The starting design is a 63-residue minibinder that lays its first and fourth helices against a mostly helical target, a Synechococcus protein containing a co-chaperone DjlA N-terminal domain. All structures and binding effects here are inferred by computation, not observed in experiments.

Target sequence: MDLKTAFAAVGHCAVWSDLDVSDVERNAFFEELSARHPYNTMGEAEWTALTDQLWDRHRKDGREAMLAEATTALSPGQQLTAFAVACKIVASDNQVNHDEINFLIRLAEINGLNILESRTILSVMQILCQDALA

Starting binder: MKYRLSNEDFFEFFDLAFEAASRGATAEETREALRERFGAEAIADEDFNREFFESLDRLLNRR

Predicted starting complex, target first:
């Protein structure tokens, strides 16, 4: 799995962590990737090809195998970024369910994060995800 | 149908669970702390509890 596909695979699995996928989470996935190179240089055809590849892998291999392959391709620093992005996608609609909670703790485990690293990222993401006038 | 947390409660859920585990709380003590803070629905799902606490245990043992 190349790095572009690997990083996107984590976000894809965050959106599809259960059967009840919201449009808000799907939009958050595209927003989070689109802010970053190389996704910010991609046109519609490249986006369609990426998303088709992600779905094909998800259907063929399942979420767990897809995440394991993605983690193997990502550097430790990229794994931290991917975990933070996944937190933001999960938090995008202010409604977090048990499947999303289990997805995030499992992702931290697969990425080899310890409890301190995971708490630190979650604390920063909590601050970042606050309403501006909360 | 599904149990839902606000973002504020979601982040606190992890913080409470990770803090309890870090200070040596058992899975049962951690479940009781979560139940007390968030109510019985937060930990009522048996499959969720099994998966969550298995992953938490593996994170705790990570060096």
């Amino acid at each position: 799995m190349d790095l572009k596909t690997a990083f996107a695979a984590v976000g894809h699995c965050a959106v599809w962590s259960d059967l009840d996928v919201s449009d808000v989470e799907r939009n958050a996935f595209f927003e989070e990737l689109s802010a970053r190179h190389p996704y910010n240089t991609m046109g519609e055809a490249e986006w369609t090809a990426l998303t088709d590849q992600l779905w094909d892998r998800h259907r063929k291999d399942g979420r767990e195998a897809m995440l394991a392959e993605a983690t193997t391709a990502l550097s430790p620093g990229q794994q931290l970024t991917a975990f933070a992005v996944a937190c933001k996608i999960v938090a995008s609609d202010n409604q977090v369910n048990h499947d999303e909670i289990n997805f995030l703790i499992r992702l931290a485990e697969i990425n080899g994060l310890n409890i301190l690293e995971s708490r630190t990222i979650l604390s920063v993401m909590q601050i970042l995800c606050q309403d501006a006038l909360a | 149908m599904k149990y839902r947390l606000s973002n504020e409660d979601f982040f606190e859920f992890f913080d409470l669970a990770f803090e309890a585990a870090s200070r040596g709380a058992t899975a049962e003590e951690t479940r009781e702390a979560l139940r007390e803070r968030f109510g019985a629905e937060a930990i009522a799902d048996e499959d969720f509890n099994r998966e969550f606490f298995e992953s938490l245990d593996r994170l705790l043992n990570r060096r």

The binder's first helix puts Phe10, Phe11, Phe13, Phe14 and Phe18 on a hydrophobic surface that includes target Ile101, Leu104, Ile105 and Leu122. Its fourth helix runs from target His98 toward Ile115. Near the N-terminus, a short binder strand makes a backbone hydrogen bond with target Val96, and binder Lys2 pairs with nearby target aspartates.

## Candidate 1: F10A and F18L

Once F10A and F18L are in the sequence, predicted affinity is higher. Both shrink side chains on the first helix. Binder Ala10 still touches target Val96 and Ile101 but no longer reaches Leu104, while Leu18 keeps only target Arg119 from the broad patch the ring covered. Binder Glu8 also picks up target Gln126 and Gln130, so the helix may be settling differently. Both substitutions go into the working design.

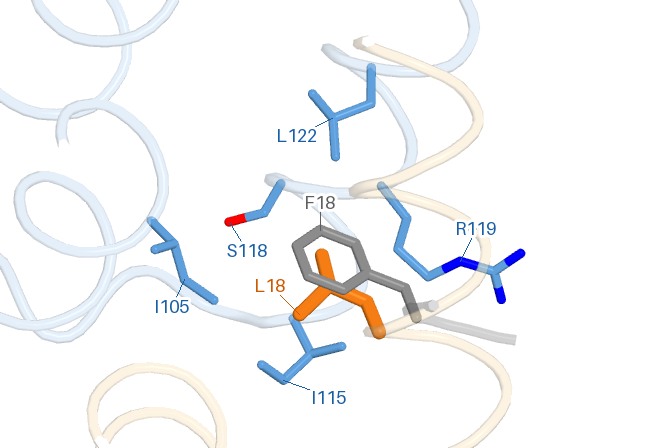
F18L with target Ile105, Ile115, Arg119 and Leu122, showing the old side chain in gray, the new one in orange and target residues in blue. Each close-up shows one of several predicted models, with close polar atoms joined by dashes; the text counts only contacts that most of the models share.

## Candidate 2: A10D and L59A

The model suggests that A10D with L59A severely hinders recognition of the target, and neither is kept. No reliable pose emerges, so only the old contacts offer clues. Binder Asp10 would put a charge against hydrophobic target Val96 and Ile101, and Ala59 would probably lose the leucine's packing on target Ala108, Glu109 and Ile115. Either could be responsible.

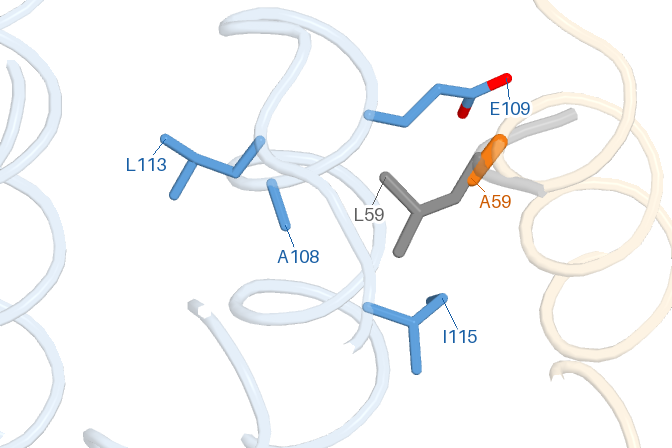
L59A beside target Ala108, Glu109, Leu113 and Ile115.

## Candidate 3: F11S and F48H

Computed affinity following F11S and F48H turns out far lower, and the binder cannot be placed with confidence. In the working design, Phe11 rests on target Cys87, Ala91, Met125 and Cys129, while Phe48 covers target His98, Ile101 and Asn102. Smaller, more polar residues probably weaken the packing of both helices, though their separate costs are unknown. Both phenylalanines stay.

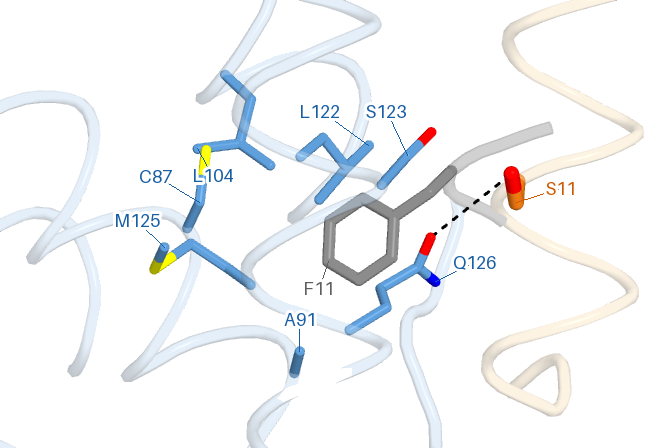
F11S among target Cys87, Ala91, Leu122 and Met125.

## Candidate 4: R63Q

With R63Q, the modelled complex seems more tightly bound. The binder's C-terminal arginine has no consistent partner, whereas glutamine hydrogen bonds to the backbone of target Leu113 and Ile115 and lies against Ile115. A neutral amide suits exposed backbone, and fastening this end plausibly outweighs the hydrogen bond lost between binder Ser55 and target Glu109. R63Q joins the working design.

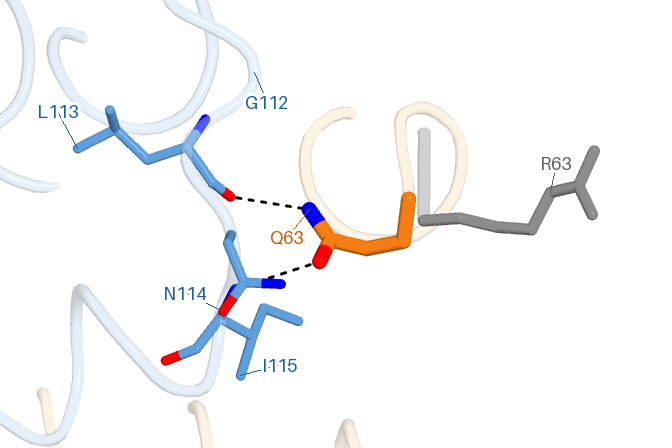
R63Q next to target Gly112, Leu113, Asn114 and Ile115.

## Candidate 5: L18F

Once L18F restores the original residue, affinity is expected to be lower. Binder Phe18 regains target Ile105, Ile115, Ser118 and Leu122 alongside Arg119, but binder Ala10 loses target Ile101 and binder Phe14 loses target Phe83. The ring may therefore keep the rest of the helix from seating well. This isolated reversal supports a contribution from F18L in the first candidate, and Leu18 stays.

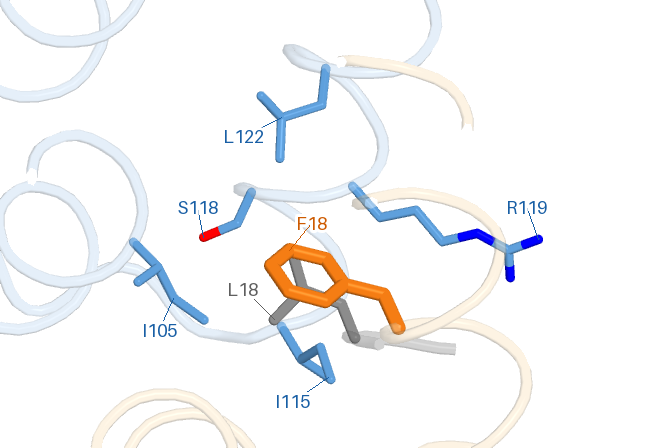
L18F against target Ile105, Ile115, Ser118, Arg119 and Leu122.

## Candidate 6: L59N

The model suggests that L59N hinders recognition. On the fourth helix, binder Leu59 nestles against target Ala108, Glu109, Gly112 and Ile115. Asparagine keeps only the Glu109 packing, adding hydrogen bonds to the backbone of target Ile105 and Glu109. These probably cannot repay the lost hydrophobic contact and the cost of stripping water from an amide, so leucine is retained.

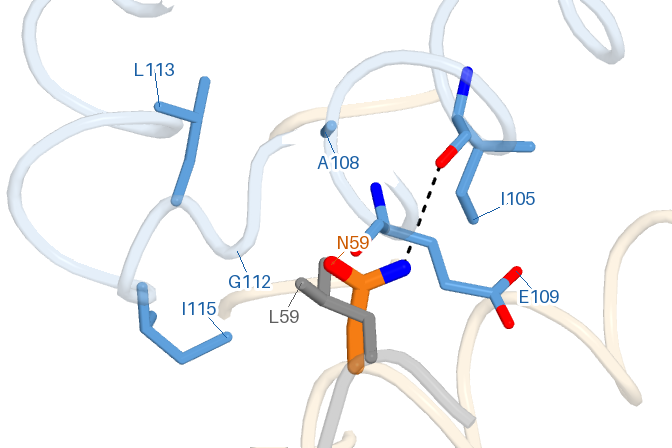
L59N near target Ile105, Ala108, Glu109 and Ile115.

## Candidate 7: E8A

Predicted affinity following E8A is essentially unchanged. Binder Glu8 touches target Gln126 and hydrogen bonds to Gln130, while alanine touches target Cys129 instead. That hydrogen bond appears dispensable, perhaps because water can satisfy both partners. The working design keeps Glu8.

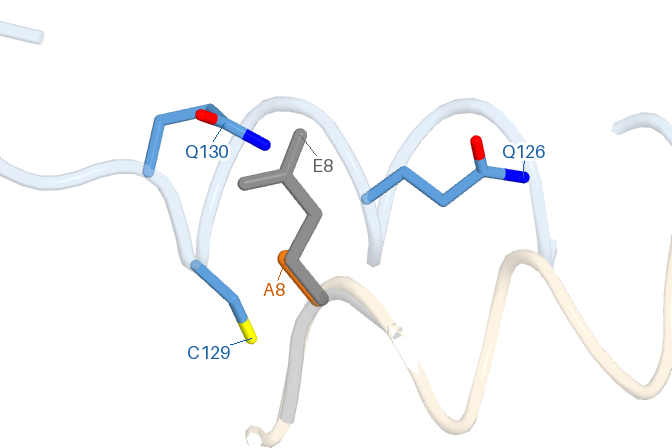
E8A with target Gln126, Cys129 and Gln130.

## Candidate 8: F13N and L56P

With F13N and L56P, the complex is predicted to be much more loosely bound, with no trustworthy arrangement to inspect. Binder Phe13 normally contacts target Ile101, and binder Leu56 contacts target Ile105. Asparagine removes hydrophobic surface, and proline, lacking a backbone NH, may disrupt the fourth helix itself. The effects cannot be separated, and both substitutions are dropped.

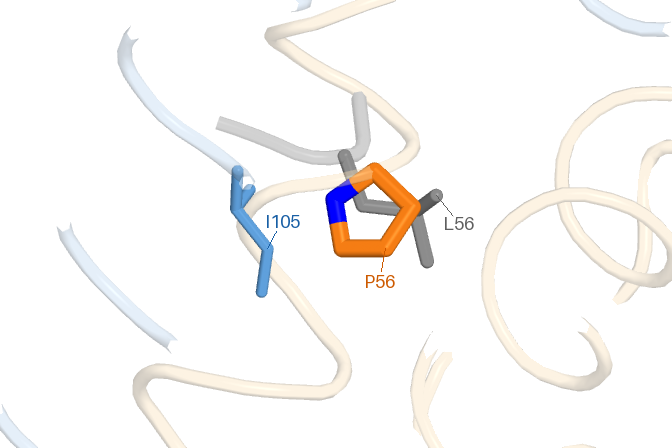
L56P opposite target Ile105.

## Candidate 9: N7R

Once N7R is in place, computed affinity stays about the same. At the start of the binder's first helix, either residue hydrogen bonds to the backbone of target Ala91 and touches Ala91, Asn94 and Cys129. Arginine trades a bond to the target Gln95 backbone for a backbone pairing with Asn94, apparently an even exchange. Asn7 remains.

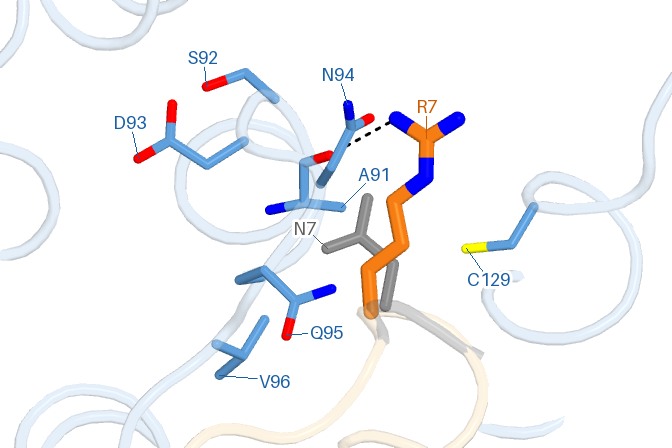
N7R beside target Ala91, Asn94, Gln95 and Cys129.

## Candidate 10: L5Y and F48G

The model suggests that L5Y and F48G together hinder recognition. Binder Tyr5 preserves the strand's backbone bond to target Val96 and adds contacts with His98 and Ile101. Binder Gly48, however, gives up the ring's packing on target His98, Ile101 and Asn102, leaving a backbone hydrogen bond to Asn102. Glycine also tends to destabilize helices, making it the likelier cause, but it is not tested alone. Neither is adopted.

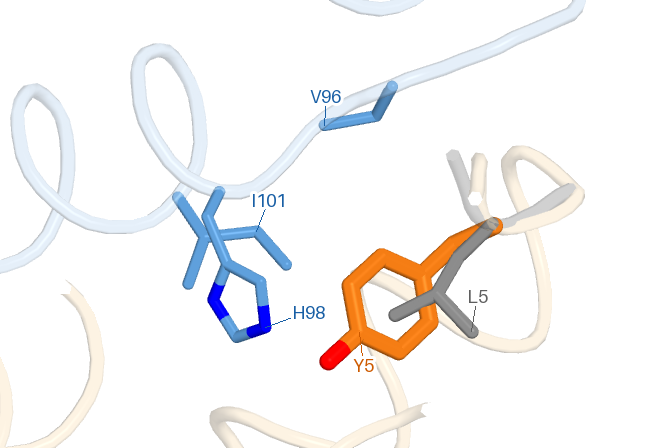
L5Y alongside target Val96, His98 and Ile101.

## Candidate 11: D15S

Modelled affinity following D15S turns out much the same. Binder Asp15, on the first helix, forms a salt bridge with target Arg119. Serine replaces this with hydrogen bonds and still touches target Leu122, so a neutral polar partner seems sufficient for the arginine. Asp15 is kept.

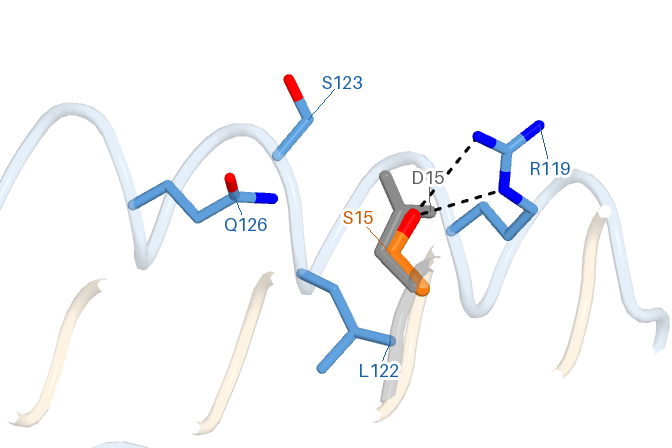
D15S near target Arg119, Leu122, Ser123 and Gln126.

## Candidate 12: R4S

With R4S, the predicted complex seems just as tightly bound. On the binder's strand, serine contacts target Gln95 and Asn97 as arginine does, and adds a hydrogen bond to Gln95. Neither length nor positive charge looks necessary here, and the working design is unchanged.

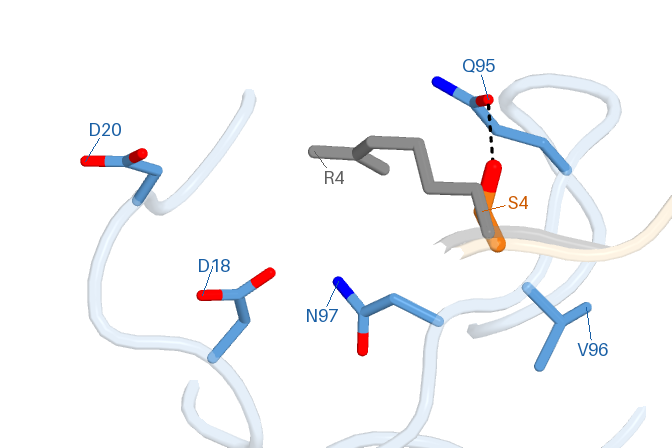
R4S with target Gln95, Val96 and Asn97.

## Candidate 13: D15S and R62Q

Once D15S and R62Q are both present, affinity is expected to hold steady. Binder Ser15 again hydrogen bonds to target Arg119. At the end of the fourth helix, Gln62 keeps the arginine's bond to the target Glu109 backbone but loses Ile110 and Gly112. A regained bond from binder Ser55 to target Glu109 may compensate. Neither substitution carries forward.

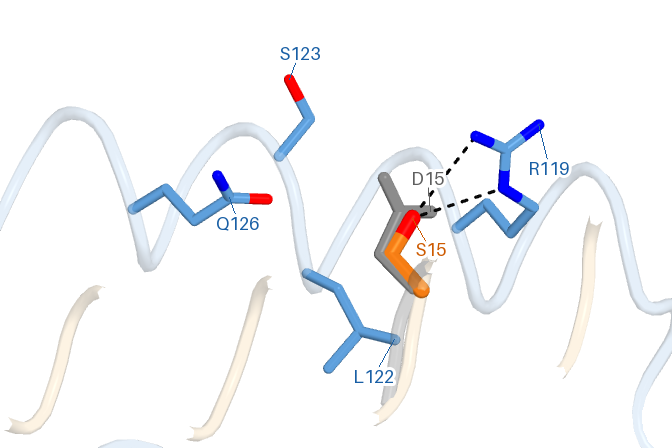
D15S facing target Arg119, Leu122, Ser123 and Gln126.

## Candidate 14: E12D

The model suggests that E12D has no real effect on recognition. Binder residue 12 only grazes target Gln126 with either side chain. Shortening a peripheral residue while preserving its charge plausibly matters little, despite some contact shifts elsewhere. Glu12 stays.

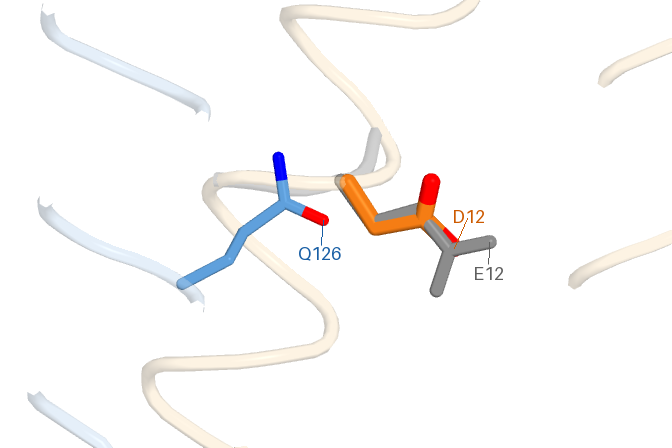
E12D and target Gln126.

## Candidate 15: A10L

Computed affinity following A10L comes out lower. Binder Leu10 keeps target Val96 and Ile101 and reaches Leu104, as the original phenylalanine does. Meanwhile binder Asn7 loses its bond to the target Gln95 backbone, and binder Glu8 loses its packing on target Gln126. As at position 18, extra bulk may shift the helix unfavorably. Ala10 is retained.

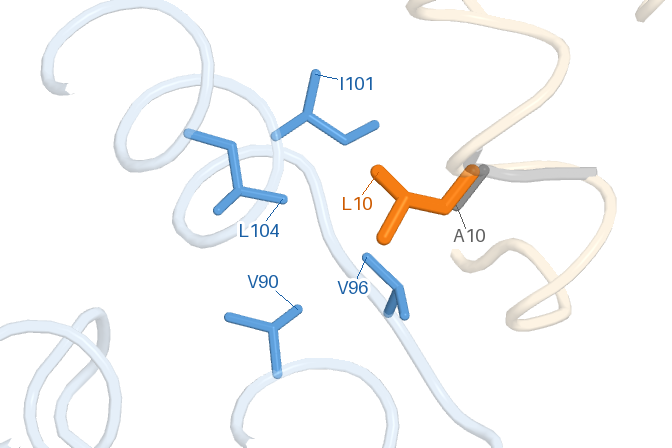
A10L among target Val90, Val96, Ile101 and Leu104.

## Candidate 16: N7R and E51R

With N7R and E51R, the modelled complex seems about as tightly bound as before. Binder Arg7 again sits by target Ala91, Asn94 and Cys129. On the fourth helix, Arg51 exchanges the glutamate's hydrogen bond to target Asn102 for packing there and a salt bridge with target Asp99. Exposed ion pairs often yield little net energy, which may apply here. Neither is taken up.

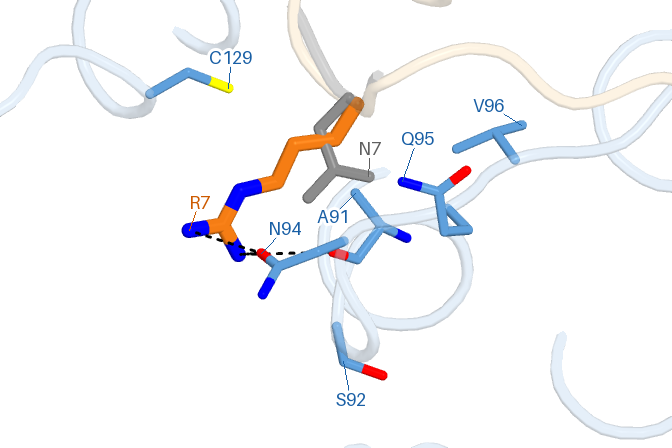
N7R next to target Ala91, Asn94, Gln95 and Cys129.

## Candidate 17: S55T

Once S55T is in the sequence, predicted affinity is effectively unchanged. Binder Ser55 touches target Ile105, and threonine, with its extra methyl group, also reaches Arg106 and Glu109. One helical turn away, binder Leu59 loses target Ile115, possibly cancelling any benefit. Ser55 remains.

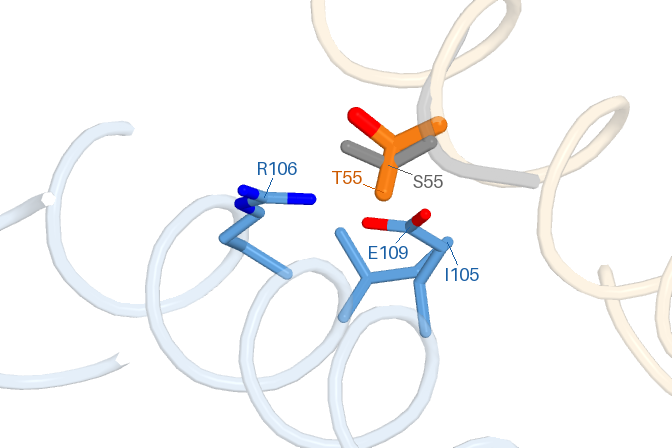
S55T against target Ile105, Arg106 and Glu109.

## Candidate 18: E8M

The model suggests that E8M leaves recognition about the same. Binder Met8 lies against target Gln126 and Gln130 without the glutamate's hydrogen bond. Together with the alanine result, this implies a position tolerant of both size and polarity changes. Glu8 is kept.

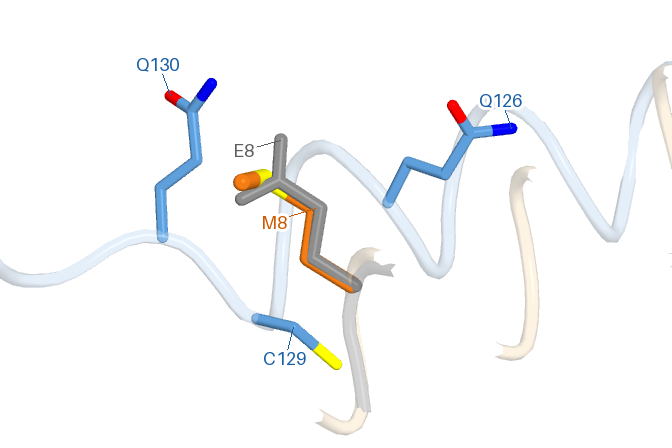
E8M beside target Gln126, Cys129 and Gln130.

## What this target wants

The best design overall is candidate 4, which carries F10A, F18L and R63Q. It has a confidently modelled interface and is predicted to bind far better than the starting design.

Final binder: MKYRLSNEDAFEFFDLALEAASRGATAEETREALRERFGAEAIADEDFNREFFESLDRLLNRQ

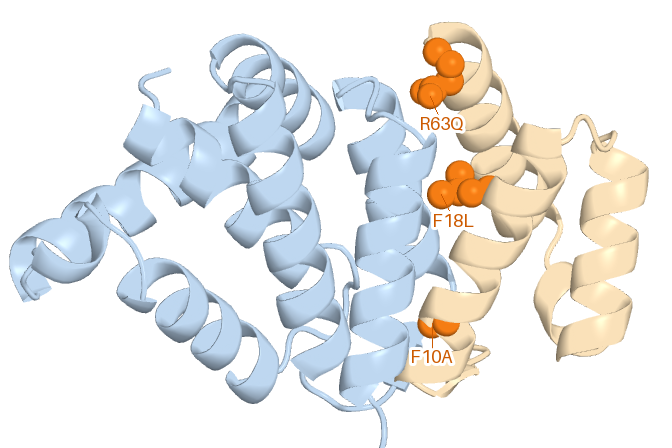
The final complex, with the target in pale blue, the binder in pale orange and the side chains from F10A, F18L and R63Q as orange spheres.

The predictions favor hydrophobic coverage from both binder helices. Binder Phe11 sits by target Ala91 and Met125, while binder Phe13, Phe14, Phe48, Phe52 and Leu56 surround the target's Ile101 and Ile105 ridge. Binder Leu59 extends this toward target Ile115 and has direct support from a single substitution. For the others, the evidence is paired substitutions or contacts alone.

Size has to be matched locally: alanine is favored at binder position 10 and leucine at 18, even though larger residues there touch more of the target. At the ends, the favored design pairs the backbone of binder Leu5 with target Val96 and offers Gln63 to the target backbone at Leu113 and Ile115. Binder positions 4, 7, 8, 12, 15 and 55 tolerate the alternatives tried, as do 51 and 62 within pairs.

The predictions argue against added bulk at binder positions 10 and 18 and against making the hydrophobic face polar or charged. Less directly, they also caution against proline or glycine in the fourth helix.